# Tuning an antibody Fv against the signal recognition particle 19 kDa protein

The target was the signal recognition particle 19 kDa protein from an archaeon of the TACK group, possibly represented here by a single domain.

Target sequence: MVIKINGNNTYTKKETVKRKRNIIWPAYIDATLTRRYGRRIPKNIAVPNPTIEEMEEAAKELKMKYIVEKGKKYPKTWFKSEGRIIIEEIGRKVDIIKKLALTISKIRNEKQKMRESEKGKGKK

Starting antibody Fv: VH: QVQLVESGPGRVKPSQTLSLTCTVSGDSEKNEFATDNWIRQPAGKELEWIGRILFEVLPIYNPSLKSRVTISVDRSKNEFSLTLNSVTAADTAVYFCGRWWFLAEKDYWGQGTLVTVSS VL: AIQMTQSPSTLSASVGDRVTITCRASQDIDDDKAWYQQKPGKAPKLLIYDAGKKLSGVPTRFSGSGSGTEFTLTISSLQPDDFASYYCQQDYYPYTFGRGTKVEIK

Here is the predicted structure of the unmutated complex.
């Protein structure tokens, strides 16, 4: 495991304790799941049926450092989605999850507006 | 430090449109992960959430009011507004605006403004 | 819409008393539950979110518990500043509030 601090690989134990790799599953932000099945944020800010591709897209927009691990399955929801994202970020894990969920909502809205605009204005 | 102030007419005639504006000052963080909300409270009754807007473009409204309500944002003035159409006496209430941050769970509310719907 | 049934409507208590307020949701709302305190003429103040998590600065005597359909707010030792109205709120979707519990001095 490589931990980067300000682009530098030299660190102490105290510095490494402040840096976390946050493993985030699609289930954490899925509005169609109960908290018992893995949702970790309120439903009103969660998104239905998130994909790992959408989570990656949100992490890119947020300029987060991340690794996508496709093929991993969340035990309680193995049947719904695959993959997880590992995010190196400072701050509460729940706040990272909330940022991803809200950013997915933003991106979905932008994509919907773009589809509506193309339909109404012809081809570009 | 952060202050929200509601403004608009204190009286609106039945069947007309209620319009309120919330002006936000002292918000140095400018966190885009906050929602701008409207809430009302009739005298002696429970609070009723009217709706919220996120990223200026993602409104969610109380289903009981959805057909009559619009929330909009003017980012350049750091303001957001409520429009409620076709008001009746049942819309008489104290109206609060709120900026609620999901990160750090910070809720900022205005002082409230009474709006009376009467002839 | 999700109805929030709050009880009691009014509660008389003395400083130092343990106070318990209950809130029942008309459907399972997981932990998507908040508690607010409101004093006369003031806007509500958020105390507890996600059923049992306290905001920074909320006194330790306040606690929330419950999940699903039944939730409680407990004040372990009532203080003079705690005489107020308390509202439960679901934030599952859409947001709804209970009718409130007024905590009065005995």
């Amino acid at each position: 495991m490589v931990i980067k601090i300000n682009g530098n690989n030299t660190y102490t134990k105290k510095e490494t304790v402040k840096r976390k790799r946050n493993i985030i599953w699609p289930a954490y932000i899925d509005a169609t799941l109960t908290r018992r099945y893995g949702r970790r944020i309120p439903k009103n800010i969660a998104v239905p049926n998130p994909t790992i591709e959408e989570m990656e897209e949100a992490a890119k927009e947020l300029k987060m450092k991340y690794i996508v691990e496709k093929g991993k399955k969340y035990p309680k929801t193995w049947f719904k989605s695959e993959g997880r994202i590992i995010i190196e970020e400072i701050g509460r894990k729940v706040d990272i999850i909330k940022k991803l969920a809200l950013t997915i909502s933003k991106i979905r809205n932008e994509k919907q507006k773009m589809r509506e605009s193309e339909k109404g204005k012809g081809k570009k | 430090q952060v202050q929200l102030v509601e403004s608009g007419p204190g009286r609106v005639k039945p069947s007309q449109t209620l319009s309120l504006t919330c002006t936000v000052s002292g918000d140095s963080e400018k966190n885009e992960f906050a929602t701008d909300n409207w809430i009302r409270q009739p005298a002696g009754k429970e609070l009723e959430w009217i709706g919220r807007i996120l990223f200026e473009v993602l409104p969610i409204y109380n289903p009981s009011l959805k057909s009559r309500v619009t929330i909009s944002v003017d980012r350049s003035k750091n303001e957001f507004s409520l429009t409620l159409n076709s008001v009746t006496a049942a819309d008489t209430a104290v109206y609060f605006c709120g900026r609620w941050w999901f990160l750090a769970e910070k809720d900022y509310w205005g002082q409230g403004t009474l709006v009376t719907v009467s002839s | 819409a999700i109805q929030m049934t709050q009880s009691p409507s009014t509660l008389s208590a003395s400083v130092g008393d343990r106070v318990t307020i209950t809130c029942r949701a008309s459907q399972d709302i997981d932990d998507d539950k908040a508690w607010y305190q409101q004093k006369p003429g003031k806007a509500p103040k958020l105390l507890i979110y996600d059923a049992g998590k306290k905001l920074s600065g909320v006194p330790t005597r306040f606690s929330g518990s419950g999940s699903g359909t039944e939730f409680t707010l407990t004040i372990s030792s009532l203080q003079p500043d705690d005489f107020a109205s308390y509202y439960c709120q679901q934030d599952y979707y859409p947001y709804t509030f209970g009718r409130g519990t007024k905590v009065e001095i005995k």

The site was rich in lysine and arginine. It included target loop residues T34, R35, R39, P42 and R92, a helical stretch from K43 to I45, and a helical face running from D95 to N109. The light chain lay mainly against T34 to N44, while the heavy chain covered the helical face and also reached N44 and I45.

All structures and binding outcomes described here were computed, and none was measured. Residues are numbered sequentially along each chain, without a standard antibody scheme. Each mutant was made from, and compared with, the best design up to that point, called the template.

## 1. Light-chain D91I

Binding with light-chain D91I was predicted to improve. In CDR-L3, D91 had packed against target P42 and hydrogen-bonded through its backbone to target N44, and isoleucine did the same. The contacts alone therefore did not explain the gain, but a hydrocarbon side chain plausibly suited the proline ring better than a carboxylate, which is costly to remove from water. This mutant became the template.

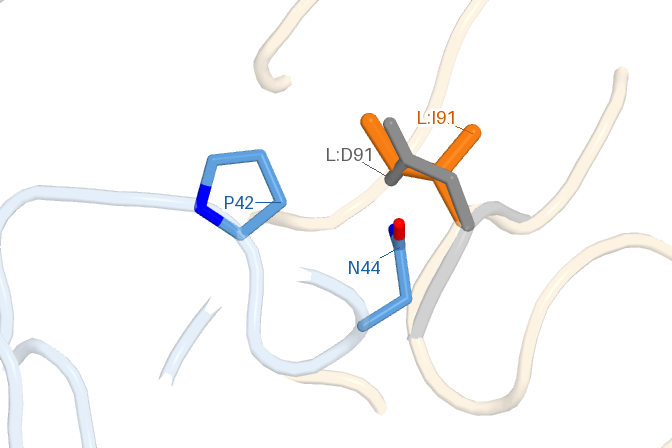
Light-chain D91I beside target P42 and N44, with the old side chain in gray, the new one in orange and target residues in blue. Dashes in these pictures mark polar contacts in a single prediction; the text follows the consensus of the predictions, so the two can differ.

## 2. Heavy-chain I60N and light-chain L55Q

With heavy-chain I60N and light-chain L55Q, the predicted affinity was far lower than the template's. Neither position, in CDR-H2 and CDR-L2 respectively, touched the target steadily before or after, yet the binder shifted on the site. Light-chain Y93 gained packing on target K43, but light-chain D32 lost its hydrogen bond to the K43 backbone, D50 its salt bridge to target R35, and I91 its packing on target P42. The effect was presumably indirect and could not be assigned to either mutation. The pair was discarded.

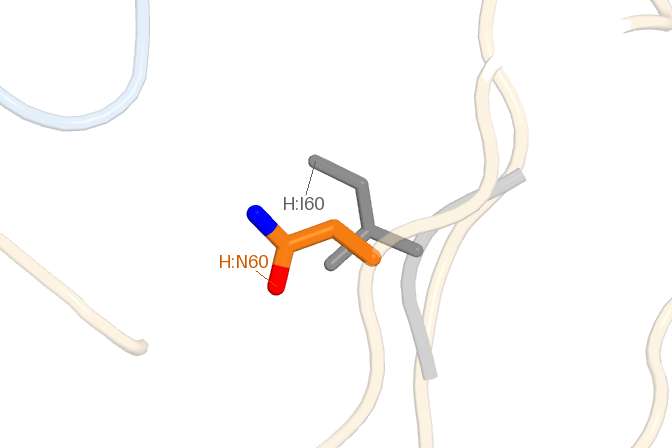
Heavy-chain I60N, with no target residue near enough to be drawn.

## 3. Heavy-chain F33M

Heavy-chain F33M was flagged for a possible large loss of affinity. The CDR-H1 phenylalanine had rested against target K99 and L102, whereas the methionine mutant could not be placed on the target with confidence. Both side chains are hydrophobic, so the flat, rigid shape of the ring may have been what mattered. F33 was kept.

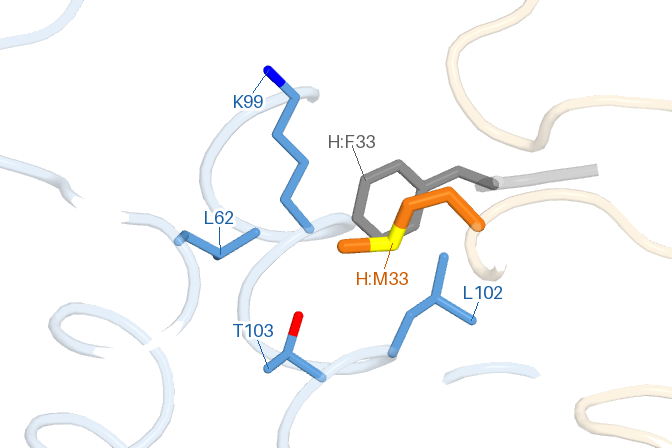
Heavy-chain F33M with target L62, K99, L102 and T103.

## 4. Heavy-chain E56G

The takeaway for heavy-chain E56G was that modelled binding deteriorated. This CDR-H2 position had no lasting target contact as either residue, and a hydrogen bond gained between light-chain Y95 and target N44 did not explain a loss. Glycine may have loosened the loop, or the glutamate may have attracted the basic target from a distance. The template was unchanged.

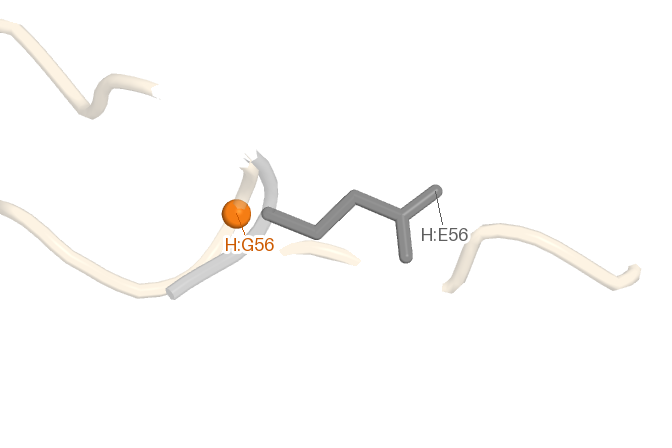
Heavy-chain E56G, with no target residue in drawing range.

## 5. Heavy-chain R52I

Heavy-chain R52I appeared highly detrimental to predicted binding. From CDR-H2, R52 had hydrogen-bonded to both the backbone and the side chain of target N44. Isoleucine is shorter and has no side-chain donors, and no reliable bound arrangement emerged for the mutant. The arginine, probably an anchor on N44, was retained.

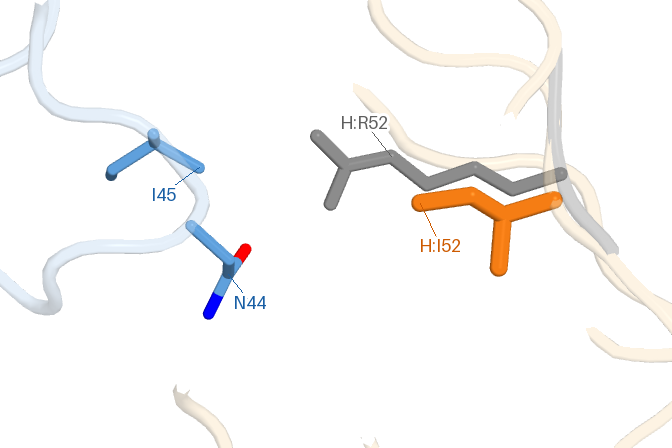
Heavy-chain R52I laid onto the template's pose, with target N44 and I45.

## 6. Light-chain Y93D

In this binder, light-chain Y93D boosted predicted binding. Neither tyrosine nor aspartate at this CDR-L3 position made a steady target contact, so no direct interaction accounted for the gain. One possibility was that extra negative charge complemented the basic site at longer range. The mutation joined light-chain D91I in the template.

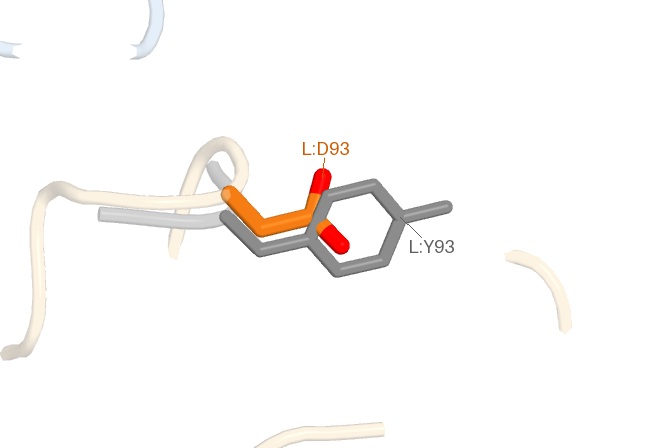
Light-chain Y93D, with no target residue close enough to show.

## 7. Heavy-chain L54I

Binding with heavy-chain L54I was predicted to worsen sharply. The CDR-H2 leucine had only grazed target L102, while isoleucine packed against it, and light-chain Y95 gained a hydrogen bond to target N44. However, heavy-chain R52 lost its bond to the N44 side chain, heavy-chain A104 its backbone bond to target D95, and light-chain D32 its packing on target P42. Moving the side-chain branch closer to the backbone may have bought local packing at the expense of the wider fit. L54 stayed.

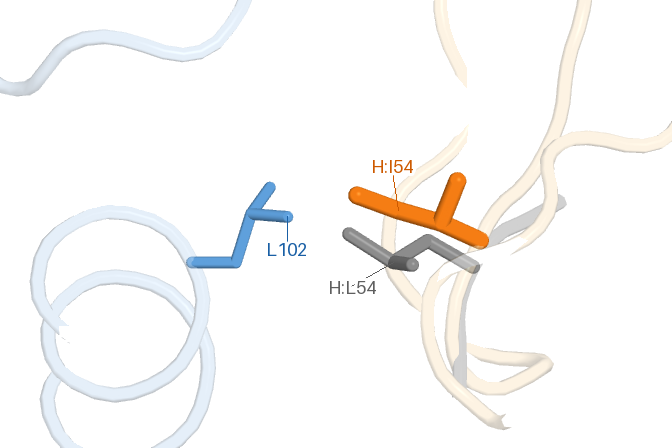
Heavy-chain L54I next to target L102.

## 8. Light-chain D32Q

The light-chain D32Q mutant's computed affinity was much lower than the template's. In CDR-L1, D32 had formed salt bridges with target R35 and R39, hydrogen-bonded to the K43 backbone and packed on P42. Glutamine kept only the packing. Light-chain D31 took up a salt bridge with R35, but other contacts fell away, including light-chain D30 on target T34 and heavy-chain F33 on target L62. A neutral amide seemed a poor substitute for a carboxylate between arginines, and D32 was kept.

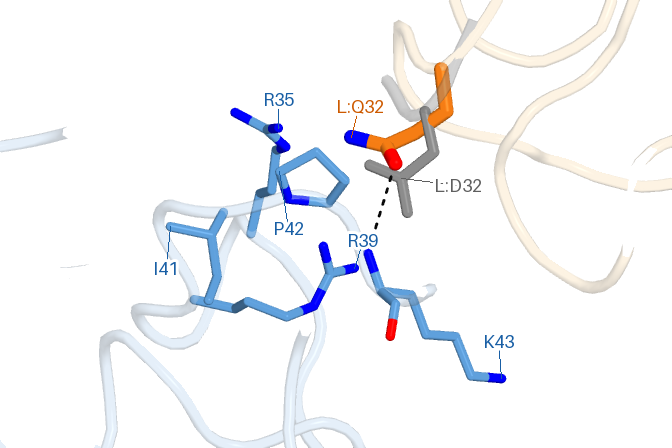
Light-chain D32Q among target R35, R39, I41, P42 and K43.

## 9. Light-chain Y95G

Light-chain Y95G raised a flag for a possible steep drop in affinity. The CDR-L3 tyrosine had packed against target N44, and glycine left that contact empty. Heavy-chain R52 also lost its bond to the N44 side chain and heavy-chain A104 its bond to target D95, although heavy-chain L54 gained packing on target L102. The ring may have helped hold N44 in position for the arginine. The mutation was dropped.

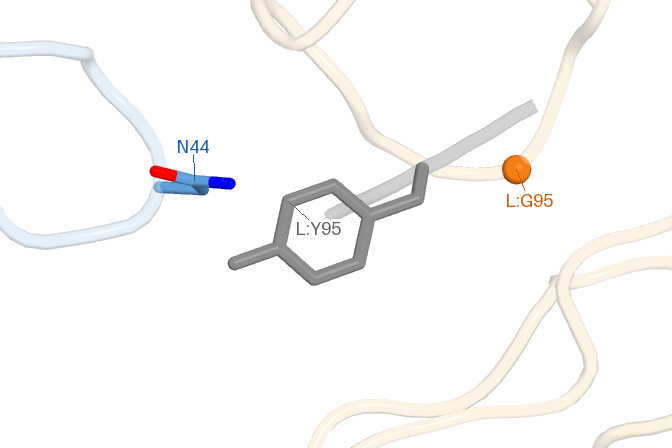
Light-chain Y95G beside target N44.

## 10. Heavy-chain V57T and light-chain I91V

For heavy-chain V57T with light-chain I91V, the upshot was weaker predicted binding. In CDR-H2, V57 had brushed target N109 and K113, and the threonine hydroxyl formed a hydrogen bond with N109. Light-chain V91, a carbon smaller than isoleucine, kept the backbone bond to target N44 but no longer packed on P42. Heavy-chain F33 and A104 also lost their contacts with target L62 and D95, respectively. Lost packing may have outweighed the new bond, but the mutations were not tested separately. Neither was carried forward.

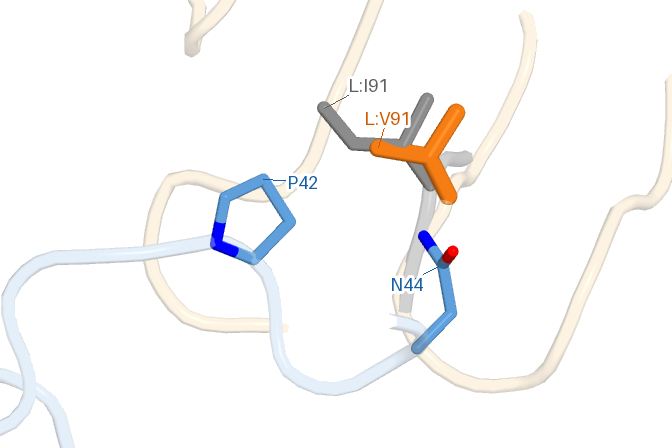
Light-chain I91V with target P42 and N44.

## 11. Heavy-chain F102Y and E105W

Heavy-chain F102Y and E105W together appeared very damaging to modelled binding. Both lay in CDR-H3. Y102 kept the phenylalanine's packing on target I45 and its backbone bond to target K98, but lost contact with target L102. E105 had formed salt bridges with target R92 and K98, which the bulky, neutral tryptophan hardly reached. Backbone bonds from heavy-chain A104 to target D95 and from light-chain Y92 to target N44 also disappeared. The lost charge was a plausible cause, though the pair could not establish it, and the template stood.

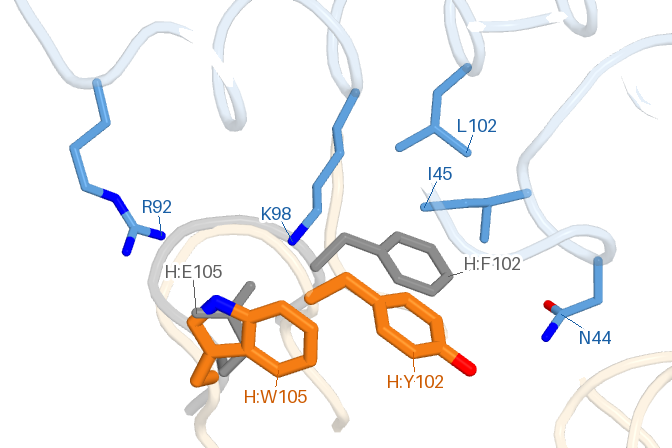
Heavy-chain F102Y and E105W with target N44, I45, R92, K98 and L102.

## 12. Heavy-chain L58Y

In this binder, heavy-chain L58Y reduced predicted binding. The CDR-H2 leucine had packed against target S105 and N109, whereas tyrosine touched only N109. The larger, flatter side chain probably fitted this part of the helix less closely. L58 was retained.

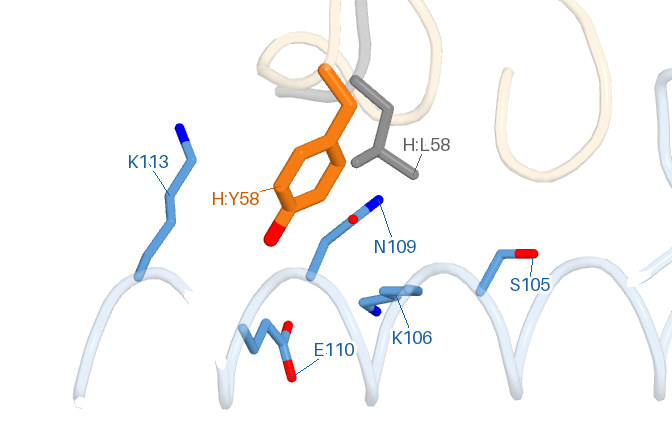
Heavy-chain L58Y near target S105, K106, N109, E110 and K113.

## 13. Heavy-chain E105G

Binding with heavy-chain E105G was predicted to worsen greatly. Glycine gave up the salt bridges to target R92 and K98, and the binder moved. Heavy-chain F102 and A104 lost their backbone bonds to target K98 and D95, and light-chain D30 left target T34. This single mutation suggested that the glutamate was worth more than any repulsion from nearby target D95, although added loop flexibility may also have contributed. E105 stayed.

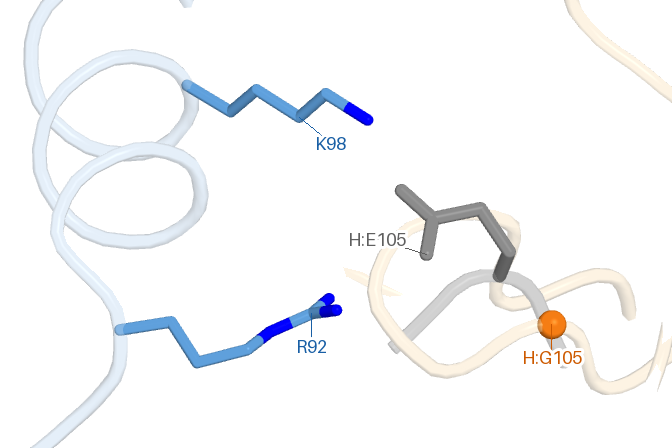
Heavy-chain E105G facing target R92 and K98.

## 14. Heavy-chain I60N and light-chain D31S

With heavy-chain I60N and light-chain D31S, the computed affinity was higher than the template's. Heavy-chain position 60 again made no steady contact, and light-chain position 31, in CDR-L1, only skimmed target R35 as either residue. The visible gain lay elsewhere, in a hydrogen bond from light-chain framework residue Y49 to target R92. Neither mutation could be credited alone, and both entered the template.

Since I60N was tolerated here, light-chain L55Q became the likelier cause of the loss in mutant 2, though the two templates differed.

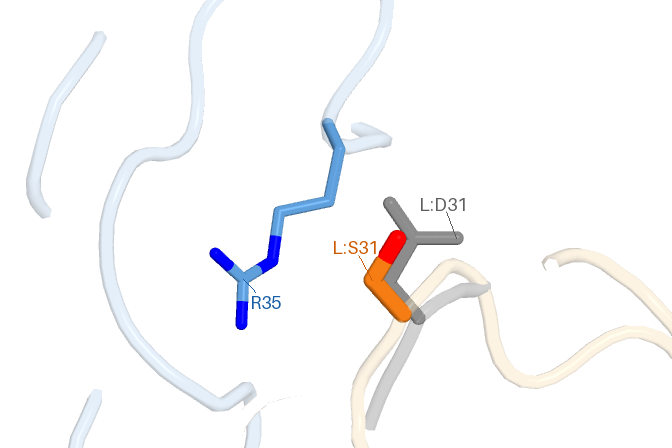
Light-chain D31S beside target R35.

## 15. Heavy-chain R52N and F102Y

Heavy-chain R52N with F102Y was flagged for a possible major loss of affinity. Asparagine, polar but short, made neither of the arginine's bonds to target N44. This time Y102 kept all the phenylalanine's contacts, with target I45, K98 and L102. Light-chain Y95 gained a bond to N44, while light-chain Y49 lost its bond to target R92. Taken with R52I, the result pointed toward the missing arginine, without clearing F102Y. Both mutations were discarded.

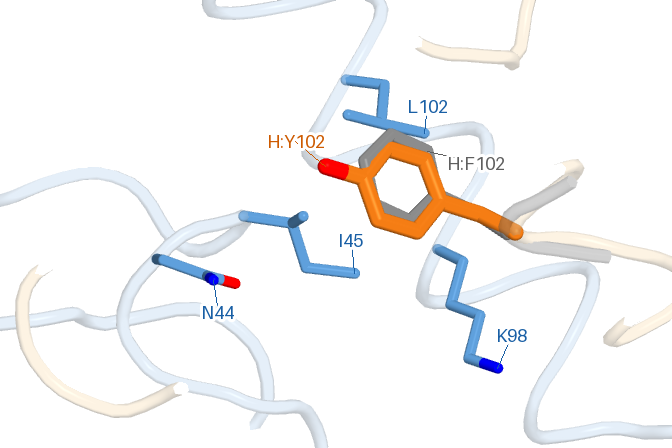
Heavy-chain F102Y with target N44, I45, K98 and L102.

## 16. Light-chain K53L and Y92E

The takeaway for light-chain K53L with Y92E was a decline in predicted binding. In CDR-L2, K53 had made no steady contact, and leucine only grazed target R92. In CDR-L3, E92 kept the tyrosine's packing on target K43 and backbone bond to N44, adding a salt bridge to R39 and hydrogen bonds to the K43 backbone. The binder shifted, and light-chain D30 and P94 gained interactions with target R35 and N44, respectively. However, heavy-chain E105 lost its salt bridges to target R92 and K98. Gains on one side of the site seemed to have cost more on the other, and the pair was not kept.

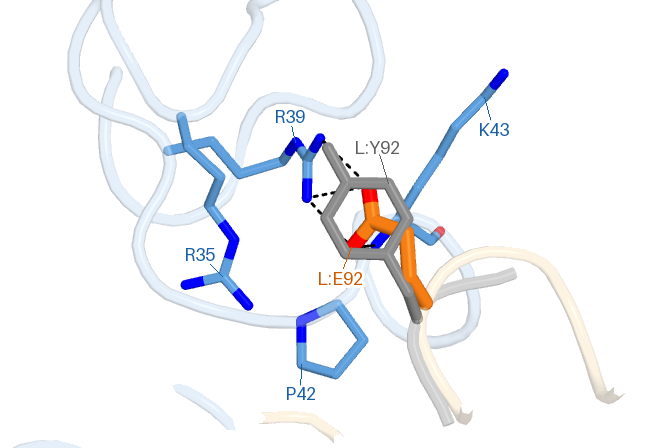
Light-chain Y92E with target R35, R39, P42 and K43, shown with the template laid onto the mutant's pose.

## 17. Light-chain S31E and Y92E

Light-chain S31E with Y92E appeared strongly detrimental to computed binding. E31 lost the serine's light touch on target R35. E92 formed salt bridges with target R35 and R39 and backbone bonds with K43 and N44, but did not pack on K43 as tyrosine had. Light-chain D32 lost its bond to the K43 backbone, and light-chain Y49 its bond to target R92. The added carboxylates may have crowded an already acidic patch of the binder, though Y92E was never tested alone. The template was unchanged.

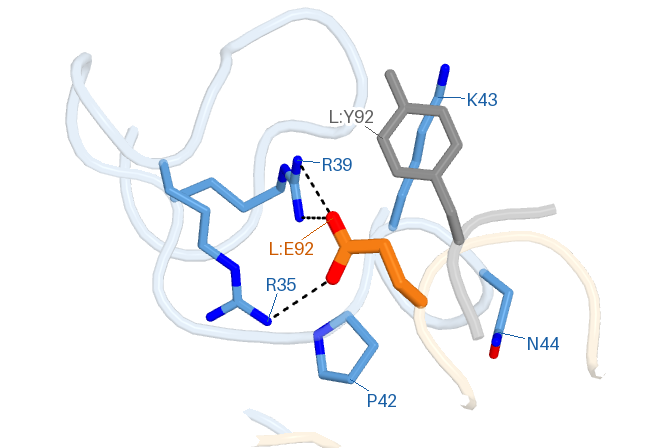
Light-chain Y92E among target R35, R39, P42, K43 and N44.

## The resulting design

The best design was mutant 14, which carried heavy-chain I60N and light-chain D31S, D91I and Y93D. It was predicted to bind far better than the starting Fv, with a confidently modelled interface.

Final sequence: VH: QVQLVESGPGRVKPSQTLSLTCTVSGDSEKNEFATDNWIRQPAGKELEWIGRILFEVLPNYNPSLKSRVTISVDRSKNEFSLTLNSVTAADTAVYFCGRWWFLAEKDYWGQGTLVTVSS VL: AIQMTQSPSTLSASVGDRVTITCRASQDIDSDKAWYQQKPGKAPKLLIYDAGKKLSGVPTRFSGSGSGTEFTLTISSLQPDDFASYYCQQIYDPYTFGRGTKVEIK

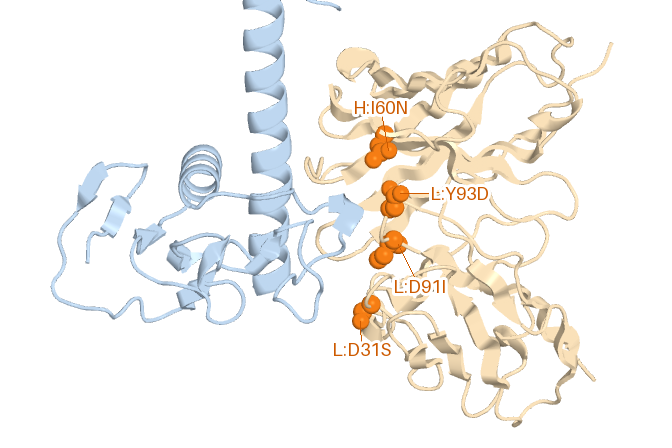
The final complex, with the target in pale blue, the binder in pale orange and side chains that differ from the start as orange spheres.

## What the target wanted from a binder

The predictions favored carboxylates at particular basic sites: light-chain D32 at target R35 and R39, accompanied by D30 and D50, and heavy-chain E105 at target R92 and K98. At target N44, they favored the long hydrogen-bond donor heavy-chain R52 and the ring of light-chain Y95. Beside target P42, light-chain I91 was preferred to aspartate.

Along the helical face, the models favored closely fitted hydrophobic side chains, with heavy-chain F33 against target K99 and L102 and heavy-chain L58 against S105 and N109. Heavy-chain F55, F102 and L103 completed that surface, though none was varied alone.

The predictions argued against removing the anchoring charges, against the glycine substitutions tried, and against assuming that similar hydrophobic residues were interchangeable. New contacts did not help when established ones were lost, as in both mutants with light-chain Y92E. The predicted gains came from mutants that preserved the anchors and changed residues beside them or outside direct contact, although such peripheral changes could also do harm.